Mutating an antibody Fv against a YokE-like PH domain protein

The target is a YokE-like PH domain-containing protein from Sporocytophaga.

Target sequence: MQTIVNINTRFSEIGYQPNLGKIAFNDLAKSLRSDETILNVVEGAISNTLGVAIATDYRVFYVGVNKHHQPVLEQLIYDDIVGIEVTKSMFVSVELIVQTKSKKEIRLKGCDPERAAEMVELINLLIRENS

Starting Fv, with each chain numbered sequentially: VH: EVQLVQSGAEVKKPGASVKVSCKASGYTSNLGDIYWVRQAPGQGLEWIGEIDSYDREINFNEKFKSRATLTVDTSTSTAYLELSSLRSEDTAVYYCARGFYLEYWGQGTLVTVSS VL: DIQMTQSPSSLSASVGDRVTITCKASQNIFFLLAWFQQKPGKAPKGLIYSAKNLASGVPSRFSGSGSGTDFTLTISSLQPEDFATYYCQQIDVSSTTFGQGTKVEIK

Folding the sequences together gives this model.
Amino acid sequence: MQTIVNINTRFSEIGYQPNLGKIAFNDLAKSLRSDETILNVVEGAISNTLGVAIATDYRVFYVGVNKHHQPVLEQLIYDDIVGIEVTKSMFVSVELIVQTKSKKEIRLKGCDPERAAEMVELINLLIRENS
Amino acid sequence: EVQLVQSGAEVKKPGASVKVSCKASGYTSNLGDIYWVRQAPGQGLEWIGEIDSYDREINFNEKFKSRATLTVDTSTSTAYLELSSLRSEDTAVYYCARGFYLEYWGQGTLVTVSS
Amino acid sequence: DIQMTQSPSSLSASVGDRVTITCKASQNIFFLLAWFQQKPGKAPKGLIYSAKNLASGVPSRFSGSGSGTDFTLTISSLQPEDFATYYCQQIDVSSTTFGQGTKVEIK
């Protein structure tokens, strides 16, 4: 269990200024193990939710707000991720596409291209280390 | 270059329906999310709705939900807006746009509804 | 739900002037705001995305700022081709809303 102060300090260390998903940050802090480290973040939309994907050394969280303005917290362990890629795009934003073992494809829309590329590289590394 | 090419102008009577097409062409034919926006003469921009070409999920402006139908044909890279029960206040230029921030717009389709 | 209010509705300016247009959201929209330029008879053209980022090919005299509820589009030195109507747009979950527009006219 961590605090909002802990996670905001870590966000500052990785150069992330929080924007989306703040409504769920208290729930995120409570869900984190005391030894769990946030490694990267990318903001984006999943279906009808706006939020931020947060990769830790343990799992990937998605925290956000749904169309009813209620907090959302979802998570996915690396064992359940088959692959991740970023779309090639001529747009100012890109999509992250996560392939899961349940064959459900998760699409994160509206991502910053540089952060998305870093997230793909990170998650692909962590998937290999768990295989 | 990414281009969105829309169907030509339409003249309709009240009570009729109109179907506007929006074809993606150029370097990529992947539609992604397609947004529909209209502009009545001398007025601002009004969002009608959006469709995700991957899973066909649709979001509407409530104002249009009962009369509008959004579809896509991924084999032809074409999106469609059908608006039924037309009224004179539906006279507008209808635009399609794509990209999360509506980066690319079609040229517009004038729909005129007159008695 | 979310309303976007632009100010002013119109303005007159001369070539070389600094022009400032504001957009207020009825609730916090974070950085989820874009700015568009529209000339008569043409489709809108994107200028700024995510409140402050210039779209590709947009001249550096255009800049965006703000977050939360208060946003600003600035043209540092107005050019003849900048006389147009400008719209802000917010992206919310499953919806979007445009401001009413600001017409920039030659003085």

All structures, and all judgments of whether binding rose, fell or held, were computed rather than measured.

The first mutant combined heavy-chain N30D in CDR-H1 with light-chain S94A in CDR-L3. Asn30 had no stable target contact, and Ser94 grazed target Asn48 and Lys67. The change was predicted to be neutral for binding. Asp30 found no partner either, while Ala94 rested against Lys67, apparently too small a difference to matter. Neither mutation was kept.

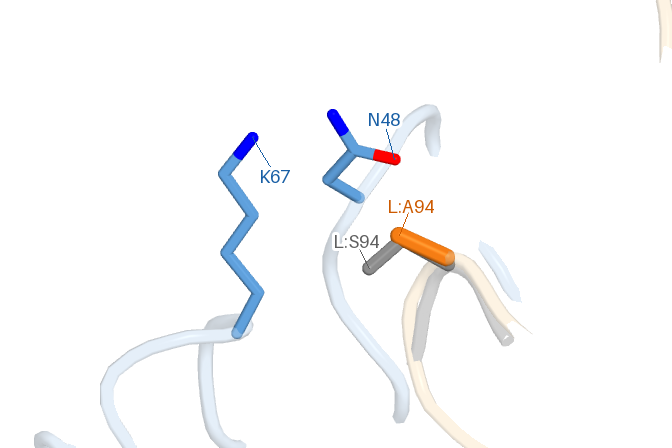
Light-chain S94A near target Asn48 and Lys67, with the old side chain gray, the new one orange and target residues blue. These views use one predicted model apiece and draw its polar contacts as dashes; the description keeps to bonds found in a majority of the models.

Next came heavy-chain Y27D and E103L. Tyr27 in CDR-H1 lay against target Met90, while Glu103 in CDR-H3 touched target Phe91 and Val92 and hydrogen-bonded to the Val92 backbone. Predicted affinity went sharply down. No reliable pose emerged, but leucine cannot make that side-chain hydrogen bond, and aspartate is probably a poor partner for methionine.

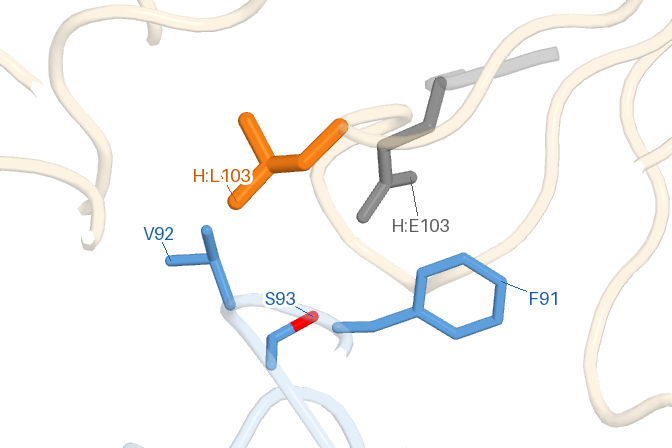
Heavy-chain E103L with target Phe91, Val92 and Ser93.

Heavy-chain E103L was then paired with light-chain V93Y. Val93 in CDR-L3 nestled among target Asn48, Thr49, Leu50, Asn66 and Lys67. The computed binding call was a large loss, again without a dependable pose. The shared mutation cast suspicion on E103L, although tyrosine may also have been too bulky for valine's space.

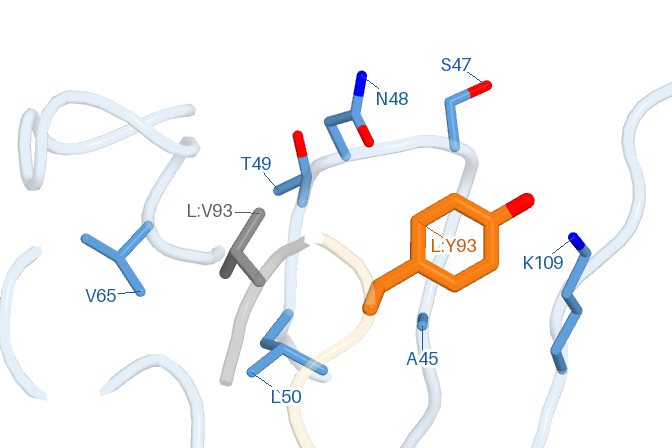
Light-chain V93Y laid onto the earlier design's pose, with target residues including Asn48, Thr49 and Leu50.

Another mutant carried heavy-chain Y54H and light-chain F31Y. Tyr54 in CDR-H2 touched target Glu105 and Arg107, hydrogen-bonding to the former, and Phe31 in CDR-L1 touched target Asn19. Predicted binding was better than that of the starting sequence. His54 hydrogen-bonded to Arg107, while Tyr31 covered target Asn19 and Leu20 and hydrogen-bonded to target Glu43. Either new bond could explain the gain. This mutant became the parent sequence.

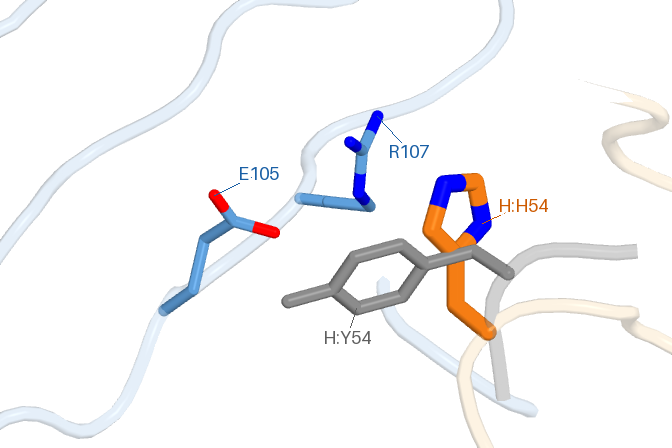
Heavy-chain Y54H beside target Glu105 and Arg107.

Heavy-chain D33Y and Y101K followed. Asp33 in CDR-H1 formed a salt bridge with target Lys109, and Tyr101 in CDR-H3 leaned on target Val92. The change was predicted to hurt binding badly. The pose was too uncertain to read, but removing an acid from Lys109 while adding a positive charge beside a hydrophobic residue plausibly cost on both fronts.

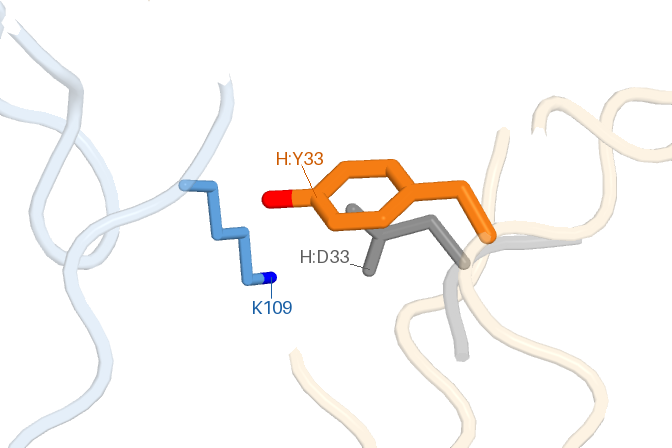
Heavy-chain D33Y laid onto the earlier design's pose, with target Lys109.

Light-chain Y31L and L32A altered neighbors in CDR-L1. Tyr31 held target Asn19, Leu20 and Glu43, and Leu32 met target Leu50. Modelled affinity fell steeply. Both smaller side chains only skimmed the surface, the Glu43 bond disappeared, and heavy-chain His54 lost its bond to target Arg107. A few new contacts elsewhere apparently could not make up for this.

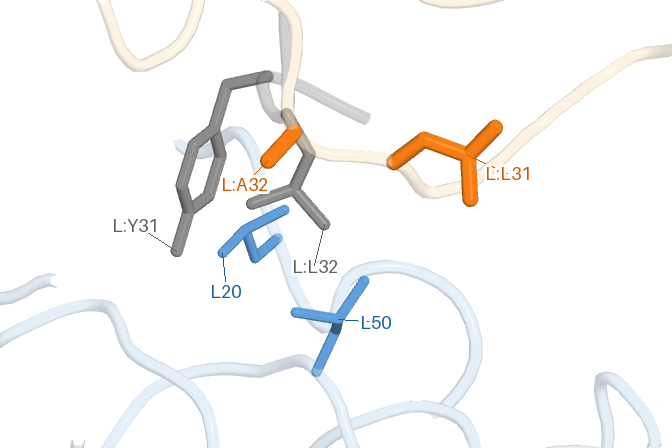
Light-chain Y31L and L32A with target Leu20 and Leu50, the old binder laid onto the new pose.

Heavy-chain E57F came with light-chain F30R. Glu57 in CDR-H2 hydrogen-bonded to target Asn48, and Phe30 in CDR-L1 sat on target Leu20. The predicted result was a large loss. Phe57 still touched Asn48 but without the bond. Arg30 reached target Asn19 and Leu20, while light-chain Tyr31 lost Leu20. Each mutation probably mismatched its surroundings, putting a greasy ring by an amide and a charge by a leucine.

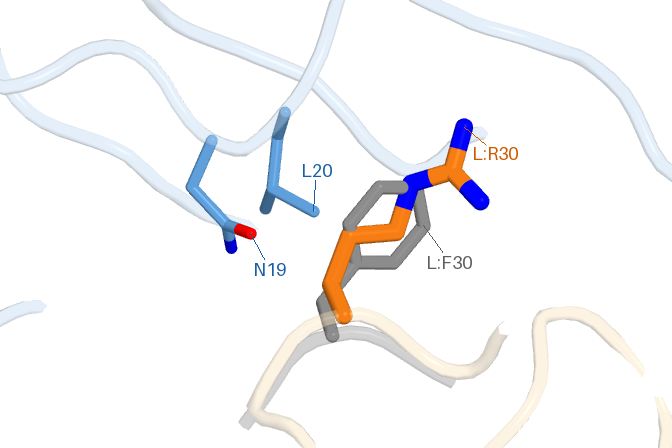
Light-chain F30R next to target Asn19 and Leu20.

The next pair was heavy-chain Y104F and light-chain F30W. Tyr104 in CDR-H3 lay against target Met90 and Phe91 and hydrogen-bonded to the Met90 backbone, while Phe30 touched target Leu20. Computed binding was on par with that of the parent sequence, which was retained. Phe104 kept the packing without the bond, and Trp30 spread across target Leu20, Leu50 and Val65. The hydroxyl may have been dispensable, or the larger ring may have offset its loss.

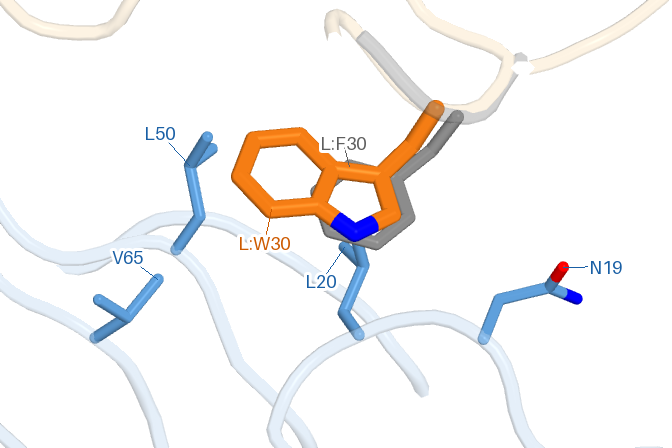
Light-chain F30W with target Asn19, Leu20, Leu50 and Val65.

Heavy-chain H54E and light-chain Y31F changed the residues that hydrogen-bonded to target Arg107 and Glu43, respectively. The change was predicted to hurt binding greatly. Glu54 hardly reached Arg107 despite its complementary charge, and Phe31 touched only target Asn19. CDR-H3 also lost contacts with target Val92 and Lys109. This suggested that at least one of the two hydrogen bonds mattered, without showing which.

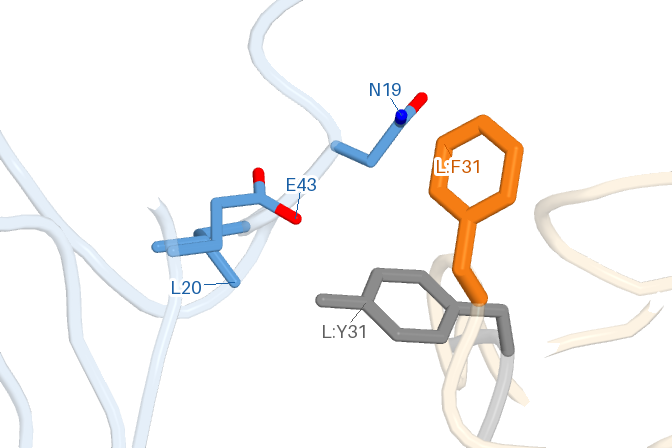
Light-chain Y31F with target Asn19, Leu20 and Glu43.

Heavy-chain N59T and G99Y came next. Asn59 in CDR-H2 brushed target Asn48, and Gly99 in CDR-H3 brushed target Phe91. Predicted affinity dropped sharply. Thr59 made no lasting contact, Tyr99 just reached target Glu95, and the pose shifted. Heavy-chain Arg98 left Phe91, and heavy-chain Glu103 lost its bond to target Val92. There was probably no room for a ring in place of glycine.

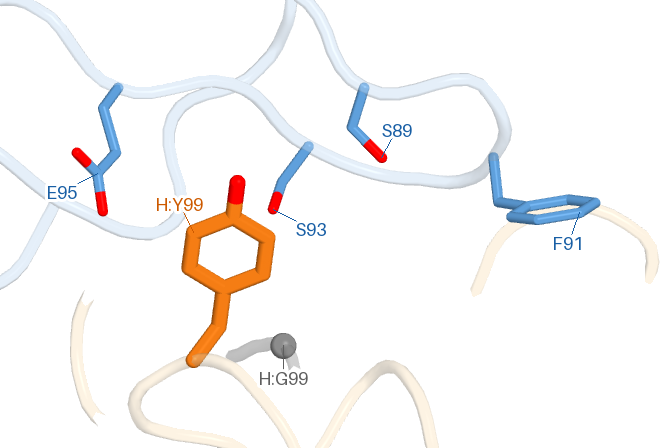
Heavy-chain G99Y with target Ser89, Phe91, Ser93 and Glu95.

Heavy-chain G99D was tried with light-chain F30L, replacing the glycine near target Phe91 and the ring on target Leu20. The computed call was a large loss. Asp99 landed close to target Glu95, a likely repulsion, while Leu30 still contacted target Asn19 and Leu20. Together with G99Y, this hinted that the position suited glycine, though the missing light-chain ring could have contributed.

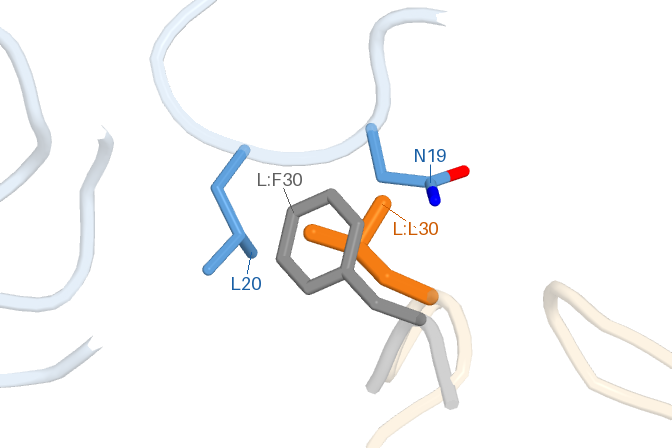
Light-chain F30L beside target Asn19 and Leu20.

Heavy-chain D33E and Y104W enlarged the acid paired with target Lys109 and the ring on target Met90 and Phe91. Predicted binding roughly matched that of the parent sequence, and neither was adopted. Glu33 preserved the salt bridge, while Trp104 kept Phe91 but gave up Met90. Charge and aromatic character seemed to matter more here than exact size.

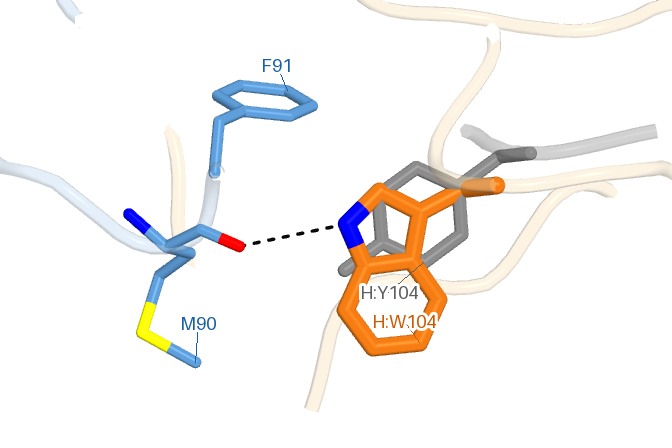
Heavy-chain Y104W with target Met90 and Phe91.

Heavy-chain Y101H and Y104L replaced the CDR-H3 tyrosines on target Val92 and on target Met90 and Phe91. The change was predicted to hurt binding. His101 still touched Val92, Leu104 kept only Phe91, and heavy-chain Glu103 lost its backbone hydrogen bond. Since Trp104 had also left Met90 without apparent penalty, likelier causes were the missing aromatic ring or the smaller, more polar His101.

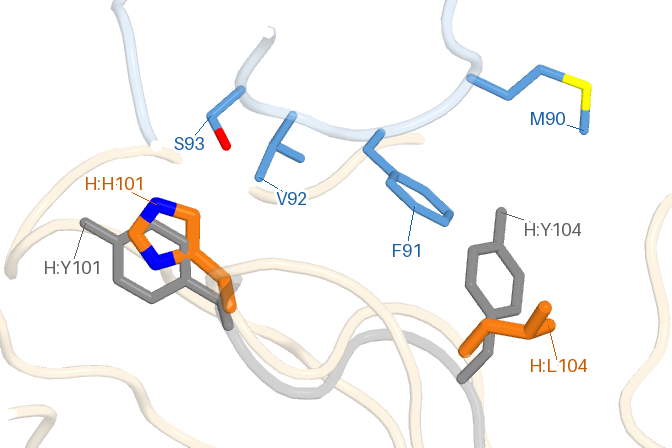
Heavy-chain Y104L and Y101H with target Met90, Phe91, Val92 and Ser93.

Heavy-chain D55N in CDR-H2 was combined with light-chain N53K in CDR-L2. Neither original residue made a stable target contact. Predicted affinity went up. Lys53 formed a salt bridge with target Asp112, and heavy-chain Glu57 gained a hydrogen bond to target Ser47. Asn55 still had no steady partner, so the salt bridge was the most direct explanation, though an indirect effect of D55N remained possible. Both mutations were kept.

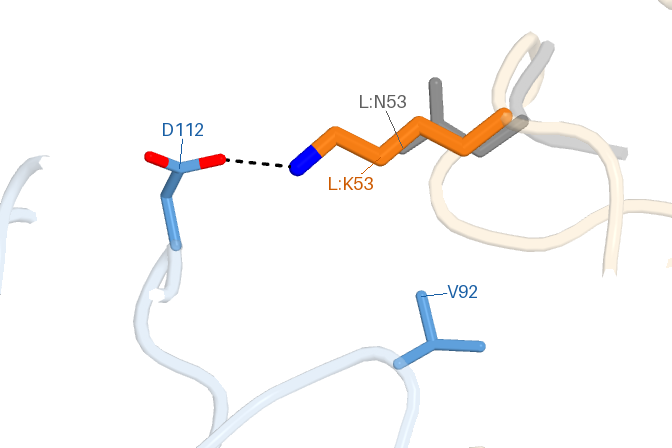
Light-chain N53K with target Val92 and Asp112.

That mutant was the best overall, carrying heavy-chain Y54H and D55N and light-chain F31Y and N53K. It had a confidently modelled interface and was predicted to bind far better than the starting Fv.

Final sequence: VH: EVQLVQSGAEVKKPGASVKVSCKASGYTSNLGDIYWVRQAPGQGLEWIGEIDSHNREINFNEKFKSRATLTVDTSTSTAYLELSSLRSEDTAVYYCARGFYLEYWGQGTLVTVSS VL: DIQMTQSPSSLSASVGDRVTITCKASQNIFYLLAWFQQKPGKAPKGLIYSAKKLASGVPSRFSGSGSGTDFTLTISSLQPEDFATYYCQQIDVSSTTFGQGTKVEIK

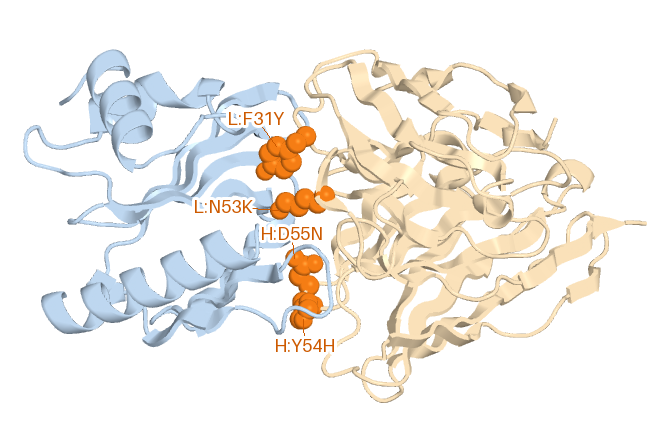
The final complex, with the target pale blue, the binder pale orange and side chains that differ from the start as orange spheres.

Because the mutations came in pairs, the preferences at single positions remain inferences. On the heavy chain, the predictions favored Glu103 bonding to the backbone of target Val92, an aromatic at 104 against target Phe91, and tyrosine at 101 on the same target loop. They also favored acids around target Lys109 (Asp or Glu at 33, alongside Asp52), His54 at target Arg107, and polar Glu57 and Asn59 at target Ser47 and Asn48.

On the light chain, they favored Phe or Trp at 30 over target Leu20, Tyr31 reaching target Glu43, Leu32 and a compact Val93 against target Leu50, and Lys53 opposite target Asp112. They argued against putting bulk or negative charge at heavy-chain Gly99, trading bonded acids for hydrophobic residues, and shrinking or charging the side chains that cover the target's hydrophobic patches.